Researcher: This site on acetolactate synthase from Jannaschia poses a mixed chemical problem. Nonpolar and aromatic side chains on its strands sit beside loops that carry arginines, acidic residues and exposed backbone. A binder has to cover the greasy part without stranding the polar part. Our starting point is a nanobody, and both its structures and the effects of its substitutions are computed from modelled interfaces, not measured at the bench. Residues are numbered sequentially along each chain.

Target, possibly one domain of the enzyme: MIRVAALLLAVATPVVAQETIPSGQALVLWEVMWERIEGGGTQAVLRFIAPGVAREGGTVGPEAALTDLDWLCATHAVPLSRLPAARADSVVITMMDRPVPRGVTDPDATQYFGLYTIENGECSPEDY

Starting nanobody: EVQLVESGGGLVQAGGSLRLSCVASGIDFKFSLLAWYRQPPGNERDWVATIVLRMIFYADSVKGRFTVSRDNAKNTLYLQMNSLEPEDTATYYCWDQTNHIWGQGTLVTVSS

The two are predicted to dock like this:
């Protein structure tokens, strides 16, 4: 009976925080902007291109897209909010299947939106 | 079985006001991008306004005269139209981006 001693190779894996979006979809941060809110205050708007949310040919449906928005707030909006010049009263996260100019409504595009506040480094969905 | 139903259209004199409603069923209204469009007689359907989250966008031709609002508890989208002009005469439609669904429309006629 031959027992092979398990050689524990201490492979020094690089300590790289590989953050994987819950849906696994590919996306690109397209645009970051700050806008005045009606009634006073500012909102930061983070706009992503996410082909996976397309109505035709996409693999990411509404439930998965909403989960991804929460993740994007935690991974992109929270770090941004730590910069004093980048502070805003609220954050909007947008995913678009194609580039849609801000303020344009494109009936052929698919978009998902999330509205958040950030307190103590944590995203909270805003009620509206 | 997603459905949108507009109401509140009618005949009004120039300078008057109307409030349109769009009642939705089978839609998660809170997260939807919702829009008002209008189709003047013999013309193409034109964008009027969009509401998504707390953001509201208006076409230049209606800015300052029209106000969009939403009641998420009632699944109802509103269009308050003030200072109406004959050029505002059209069939008004609501639209839901998530389901790509249009309502059947409500006719607004503005007489001079």
């Amino acid at each position: 009976m031959i027992r092979v001693a398990a050689l524990l190779l201490a492979v020094a894996t690089p300590v790289v925080a590989q953050e994987t979006i819950p849906s696994g979809q590919a996306l690109v941060l397209w645009e970051v902007m700050w806008e005045r809110i009606e009634g006073g205050g500012t909102q930061a708007v983070l706009r992503f291109i996410a082909p996976g949310v397309a109505r035709e040919g996409g693999t990411v449906g509404p439930e998965a897209a909403l989960t991804d928005l929460d993740w994007l707030c935690a991974t992109h909006a929270v770090p941004l909010s730590r910069l004093p010049a980048a502070r805003a009263d609220s954050v909007v996260i947008t995913m678009m299947d194609r580039p849609v100019p801000r303020g344009v409504t494109d009936p052929d595009a698919t978009q998902y939106f999330g509205l958040y506040t950030i307190e103590n480094g944590e995203c909270s969905p805003e009620d509206y | 079985e997603v459905q949108l139903v507009e109401s509140g259209g009618g005949l009004v004199q120039a300078g008057g006001s109307l409030r349109l409603s769009c009642v939705a069923s089978g839609i998660d209204f809170k997260f939807s991008l919702l829009a008002w469009y209008r189709q003047p007689p013999g013309n193409e359907r034109d964008w009027v306004a969009t509401i998504v989250l707390r953001m509201i966008f208006y076409a230049d031709s209606v800015k300052g005269r029209f106000t969009v609002s939403r009641d998420n508890a009632k699944n109802t989208l509103y269009l308050q139209m003030n200072s109406l002009e004959p050029e505002d005469t059209a069939t008004y439609y609501c639209w839901d981006q998530t389901n790509h669904i249009w309502g059947q429309g409500t006719l607004v006629t503005v007489s001079s």

The starting design is the first incumbent. What does T50Y do, in CDR2?

Modeller: It is predicted to be harmful, so the incumbent stays. The binder's T50 hydrogen-bonds to the target's T105. With Y50 the model settles on no reliable placement, so there are no new contacts to read. Tyrosine keeps a hydroxyl but is far larger, and its bulk is probably the problem.

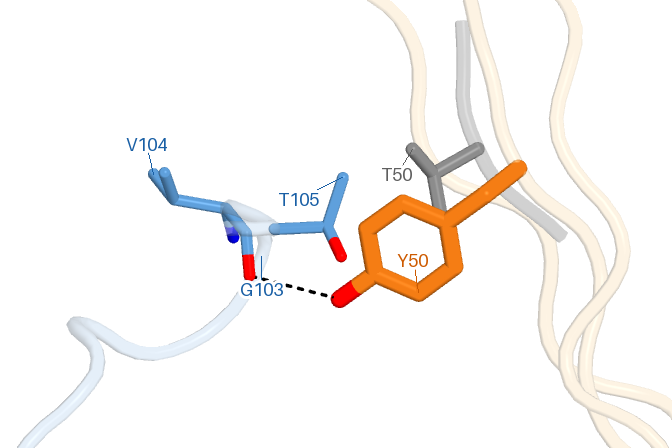
T50Y in the binder, with the old side chain in gray, the new one in orange and target residues G103, V104 and T105 in blue. In every panel, a dashed line is a polar contact in that particular model; the description keeps to bonds found in a majority of the models.

Researcher: And Q97E, in CDR3?

Modeller: Q97E is predicted to be harmful, and the incumbent is kept. The side chain of Q97 hydrogen-bonds to the backbone of the target's Q111 and lies against that residue. E97 is almost the same size but negatively charged, and its pose can't be trusted. The likely inference is that this spot prefers a neutral amide.

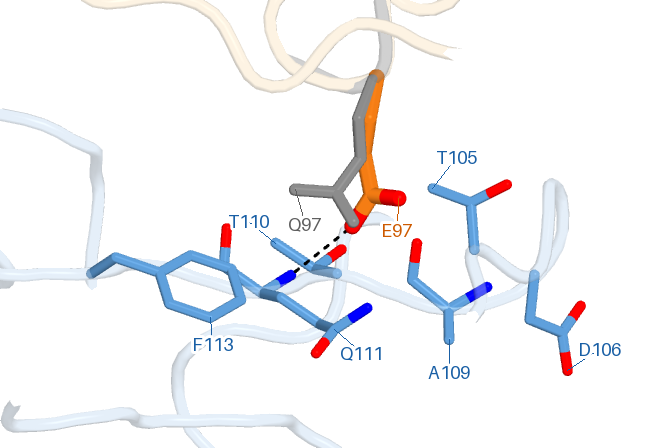
Q97E in the binder, beside target residues T105, D106, A109, T110, Q111 and F113.

Researcher: Back at position 50, what about T50L?

Modeller: Strongly harmful, by prediction; the incumbent holds. Leucine cannot make the side-chain hydrogen bond that T50 gives to the target's T105, which may be why the model finds no dependable pose.

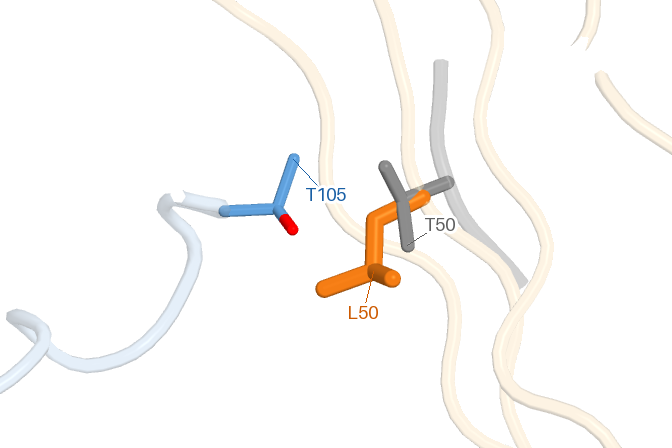
T50L in the binder, beside target residue T105.

Researcher: T50V keeps the size closer to threonine. How does that design fare?

Modeller: It too is predicted to be strongly harmful, and the incumbent is unchanged. Valine nearly matches threonine in shape but has no hydroxyl. Losing the bond to T105 therefore looks costly in itself, though again the variant has no confident placement to inspect.

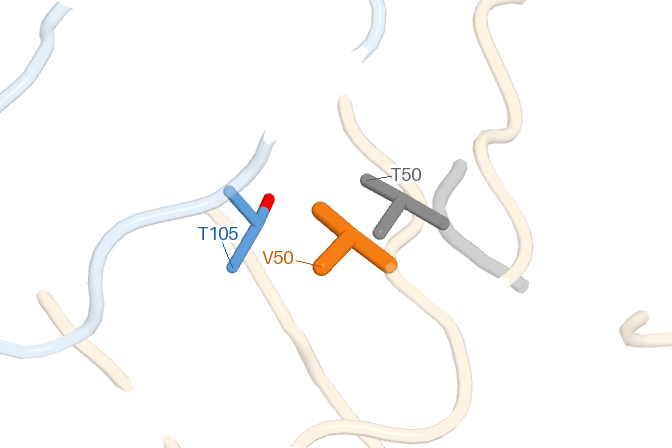
T50V in the binder, beside target residue T105.

Researcher: Next is a pair in CDR2, V52L with F57L.

Modeller: The pair is predicted to be strongly harmful and is not carried forward. In the incumbent, V52 lies against the target's F113 and F57 against G103. Both replacements are nonpolar, so polarity isn't the issue; a change of size or shape may be. The pose is unreliable, and the design can't say which substitution does the damage.

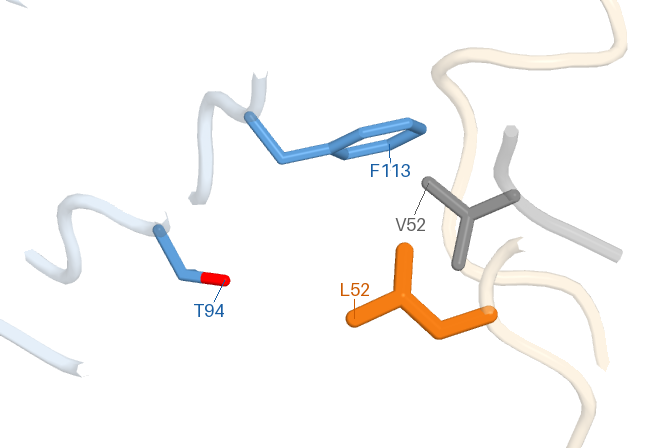
V52L in the binder, beside target residues T94 and F113.

Researcher: What if L53, also in CDR2, becomes acidic: L53E?

Modeller: L53E is predicted to be harmless, about level with the incumbent, which remains in place. But the binder sits differently. L53 touches the target's V92, F113, L115 and Y128, whereas E53 rests against L83 and A85 and its side chain hydrogen-bonds to the backbone of A85. This says little about whether glutamate suits the original site.

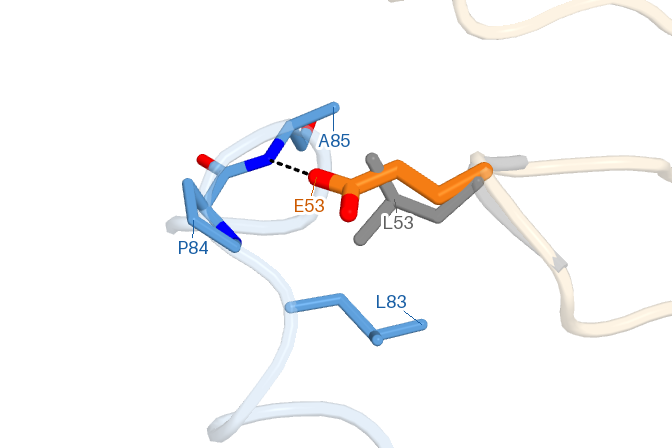
L53E in the binder, with the old binder laid onto the new pose, beside target residues L83, P84 and A85.

Researcher: L33D puts an acid in CDR1. What happens?

Modeller: A strongly harmful effect is predicted, so the incumbent stays. L33 packs against the target's F113. Aspartate would bring a charge to that aromatic, nonpolar surface, a plausible reason why no firm pose emerges.

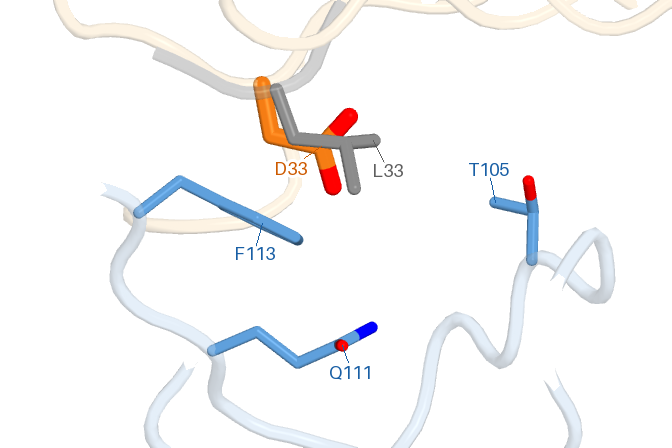
L33D in the binder, laid onto the earlier design's pose, beside target residues T105, Q111 and F113.

Researcher: Now L53I and F57Q together.

Modeller: Together they are predicted to be strongly harmful, and neither is adopted. L53 covers V92, F113, L115 and Y128 on the target, while F57 covers G103. Isoleucine stays nonpolar; glutamine swaps an aromatic ring for a polar amide. That makes F57Q a reasonable suspect, but the pair doesn't separate them and the modelled pose is unsure.

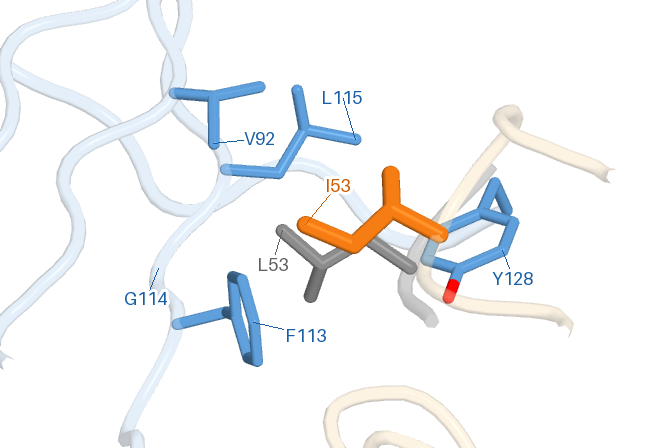
L53I in the binder, beside target residues V92, F113, G114, L115 and Y128.

Researcher: And K30T, in CDR1, with V52T?

Modeller: This design is predicted to be strongly harmful; the incumbent remains. K30 forms a salt bridge with the target's D127, and its backbone hydrogen-bonds to Y128, which its side chain also touches. V52 meets F113. K30T removes a positive charge near an acid and V52T adds polarity against an aromatic ring. Either could hurt, and the variant's contacts aren't resolved.

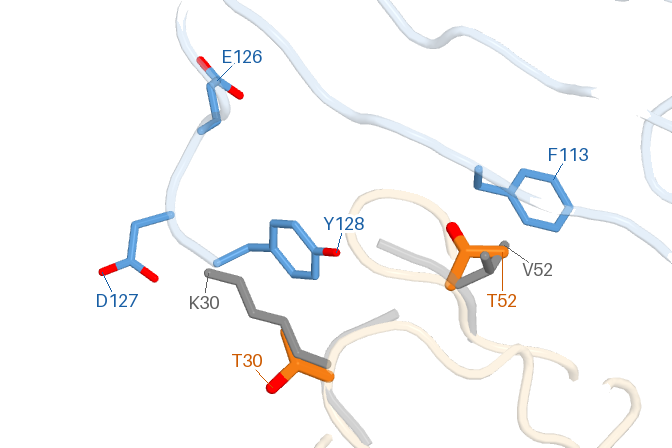
K30T and V52T in the binder, laid onto the earlier design's pose, beside target residues F113, E126, D127 and Y128.

Researcher: L33P keeps position 33 nonpolar. Is that enough?

Modeller: No: L33P is predicted to be strongly harmful, and L33 is retained. Proline has no charge to offend F113, but it is smaller than leucine and restricts the backbone. Being nonpolar is evidently not sufficient here, although without a settled pose the exact fault is hidden.

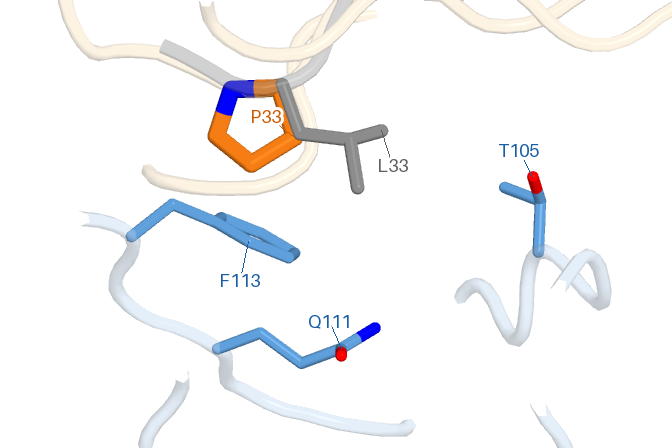
L33P in the binder, laid onto the earlier design's pose, beside target residues T105, Q111 and F113.

Researcher: In CDR3, how does H100Q compare?

Modeller: H100Q is predicted to be helpful and becomes the incumbent. H100 packs on the target's R55, and its side chain hydrogen-bonds to R55 and to the backbone of P107. Q100 keeps only the packing in this model. W47 gains V104 and F57 gains R102, but K30 loses its salt bridge with D127. The contacts don't clearly explain the gain.

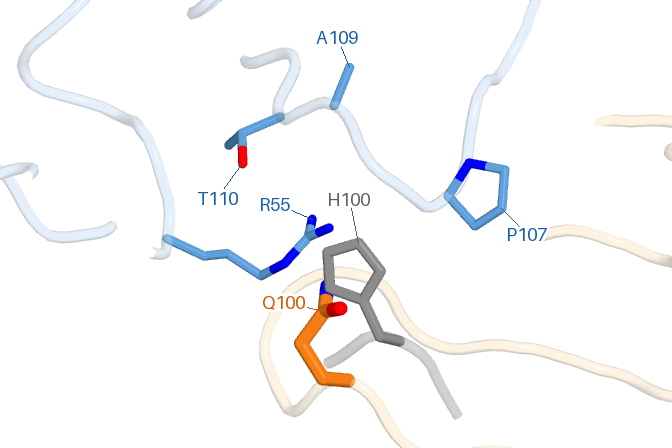
H100Q in the binder, beside target residues R55, P107, A109 and T110.

Researcher: With Q100 in place, what about F31D in CDR1 plus L53F?

Modeller: That combination is predicted to be strongly harmful, so the incumbent stands. F31 touches the target's Y128; L53 touches F113, G114, L115 and Y128. D31 would put a negative charge near the target's acidic E126 and D127, which may be unfavorable. Still, the two substitutions aren't separated, and the pose is not dependable.

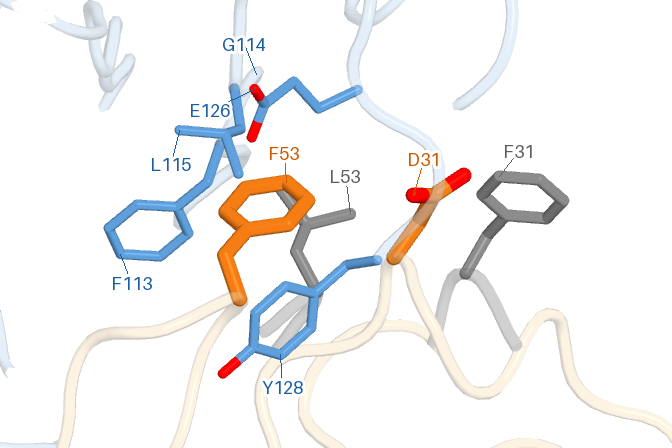
F31D and L53F in the binder, beside target residues F113, G114, L115, E126 and Y128.

Researcher: And L53Y alone?

Modeller: L53Y is predicted to be helpful, and Y53 joins Q100 in the new incumbent. Y53 packs on F113 and L115, giving up the modelled contacts with G114 and Y128, while M55 gains L115. An aromatic ring with one polar group plausibly suits this mostly nonpolar patch, though the contact count alone wouldn't forecast a gain.

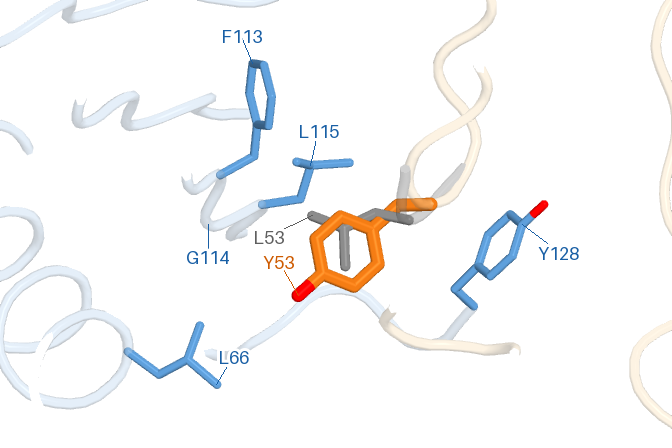
L53Y in the binder, beside target residues L66, F113, G114, L115 and Y128.

Researcher: V52T now comes by itself. What does it do?

Modeller: On its own it is predicted to be strongly harmful, and V52 stays. Threonine is close to valine in size but brings a hydroxyl toward the target's F113. Polarity is the likely objection, even though no trustworthy pose shows it. V52T is thus damaging without K30T, whose own effect remains unknown.

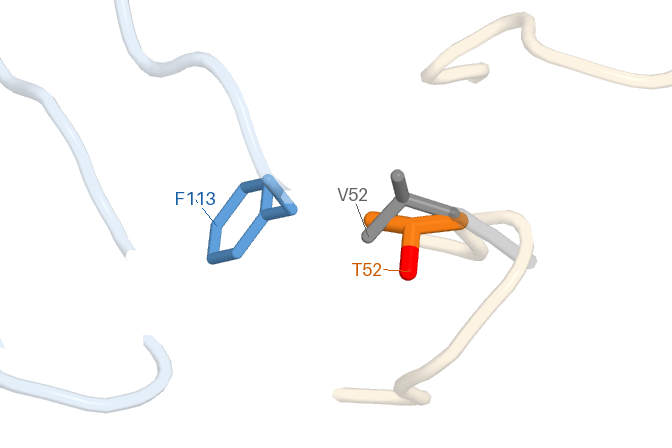
V52T in the binder, laid onto the earlier design's pose, beside target residue F113.

Researcher: Q97D is the shorter acid at position 97. Does it fit?

Modeller: Q97D is predicted to be strongly harmful; the incumbent keeps Q97. That glutamine packs on the target's T110, and its side chain hydrogen-bonds to the backbone of Q111. Aspartate is both charged and shorter, so it probably can't replace those contacts. Its placement is uncertain.

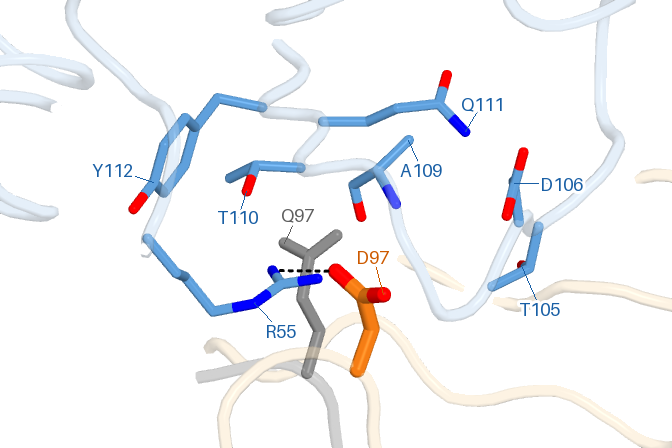
Q97D in the binder, beside target residues R55, T105, D106, A109, T110, Q111 and Y112.

Researcher: F57N, then, with nothing else changed?

Modeller: Its predicted effect is strongly harmful, leaving the incumbent as it is. F57 covers the target's R102 and G103. Asparagine is smaller and polar and has no aromatic face to offer, a likely loss, though the model gives no clear replacement contacts.

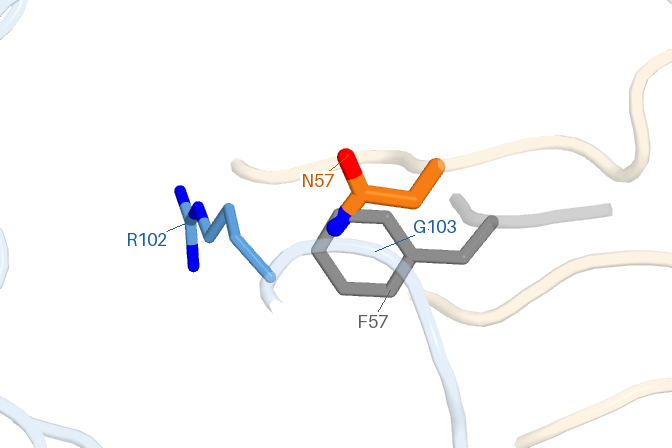
F57N in the binder, beside target residues R102 and G103.

Researcher: What does Q100R bring to CDR3?

Modeller: Q100R is predicted to be strongly harmful, and Q100 is kept. Q100 packs on and hydrogen-bonds to the target's R55. R100 still packs there and its side chain gains hydrogen bonds to T110 and the backbones of P107 and A109, yet it sets two positive charges close together. That repulsion probably outweighs the new bonds. Elsewhere, T50 loses its hydrogen bond to T105 and R54 loses one to Q43.

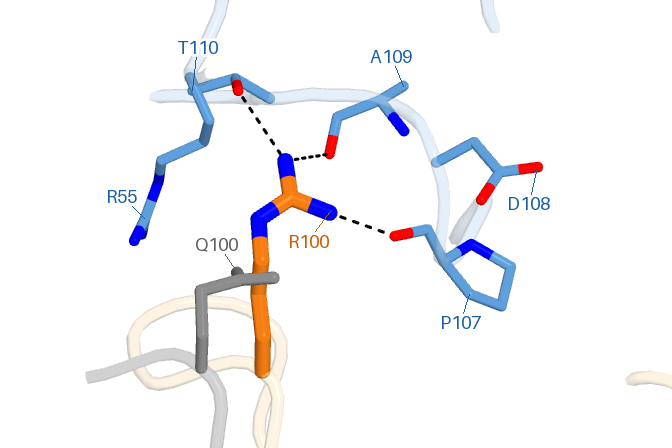
Q100R in the binder, beside target residues R55, P107, D108, A109 and T110.

Researcher: Consider F31R with M55L, one in CDR1 and one in CDR2.

Modeller: The pair is predicted to be helpful, and both substitutions enter the incumbent alongside Y53 and Q100. F31 has no steady target contact here, and R31 only grazes Y128. L55 keeps M55's packing on V92, F113 and L115, while F57 gains F113. A positive charge near E126 and D127 may help, but the credit can't be divided.

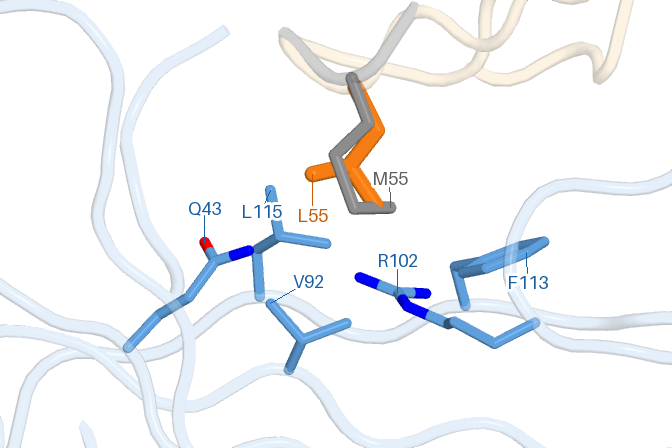
M55L in the binder, beside target residues Q43, V92, R102, F113 and L115.

Researcher: What about Q100H, which restores the starting residue in this new setting?

Modeller: Q100H is predicted to be helpful and is carried forward. H100 keeps the packing and hydrogen bond to the target's R55 and adds packing on P107, a plausible benefit of its aromatic ring. Since H100Q also helps in the starting background, the preference at this position seems to depend on its surroundings.

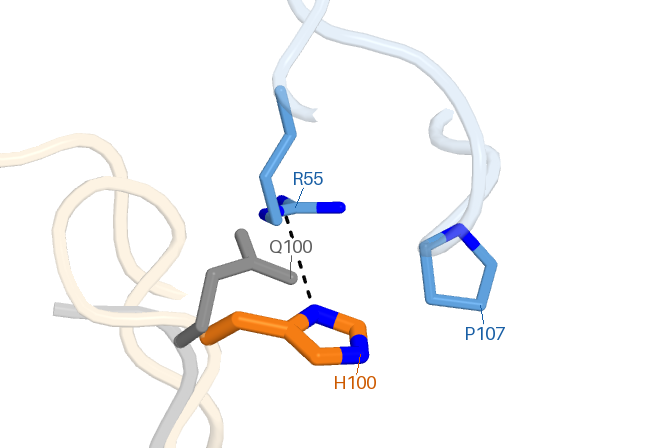
Q100H in the binder, beside target residues R55 and P107.

Researcher: Which design is the overall best, and how does it differ from the start?

Modeller: It is the incumbent that now holds H100. It carries F31R, L53Y and M55L, and its predicted improvement over the start is large.

Best design: EVQLVESGGGLVQAGGSLRLSCVASGIDFKRSLLAWYRQPPGNERDWVATIVYRLIFYADSVKGRFTVSRDNAKNTLYLQMNSLEPEDTATYYCWDQTNHIWGQGTLVTVSS

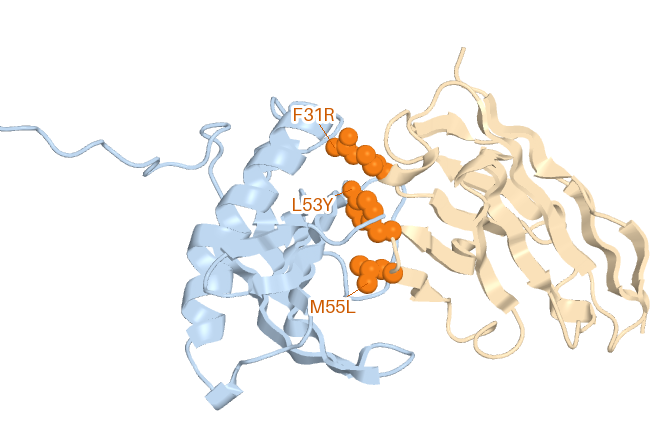
The whole modelled complex, with the target in pale blue, the binder in pale orange and the side chains that differ from the start as orange spheres.

Researcher: So what does this target want from a binder?

Modeller: The predictions favor a nonpolar CDR2 and CDR1 surface against the target's F113, V92 and L115, flanked by well-placed polar groups. Position 33 wants leucine; acid and proline both fail there. Position 52 wants valine, since threonine alone is harmful and leucine is doubtful, having been seen only with F57L. Tyrosine is the best choice seen at 53, and leucine serves well at 55, though its gain is shared with F31R. Position 57 favors phenylalanine over asparagine.

Researcher: And the polar positions?

Modeller: Keep threonine at 50 for the target's T105: losing the hydroxyl or adding bulk is predicted to hurt. Keep the neutral amide of glutamine at 97 for the backbone of Q111, and avoid acids there. At 100, histidine or glutamine can work beside R55, but arginine brings like charges together. R54 is never varied, yet in the best design it forms a salt bridge with E126 and hydrogen bonds to Q43, S90 and Y128, so it looks worth preserving. Near E126 and D127, a positive charge at 31 seems a better bet than a negative one, but both were seen only in pairs, so that advice stays tentative.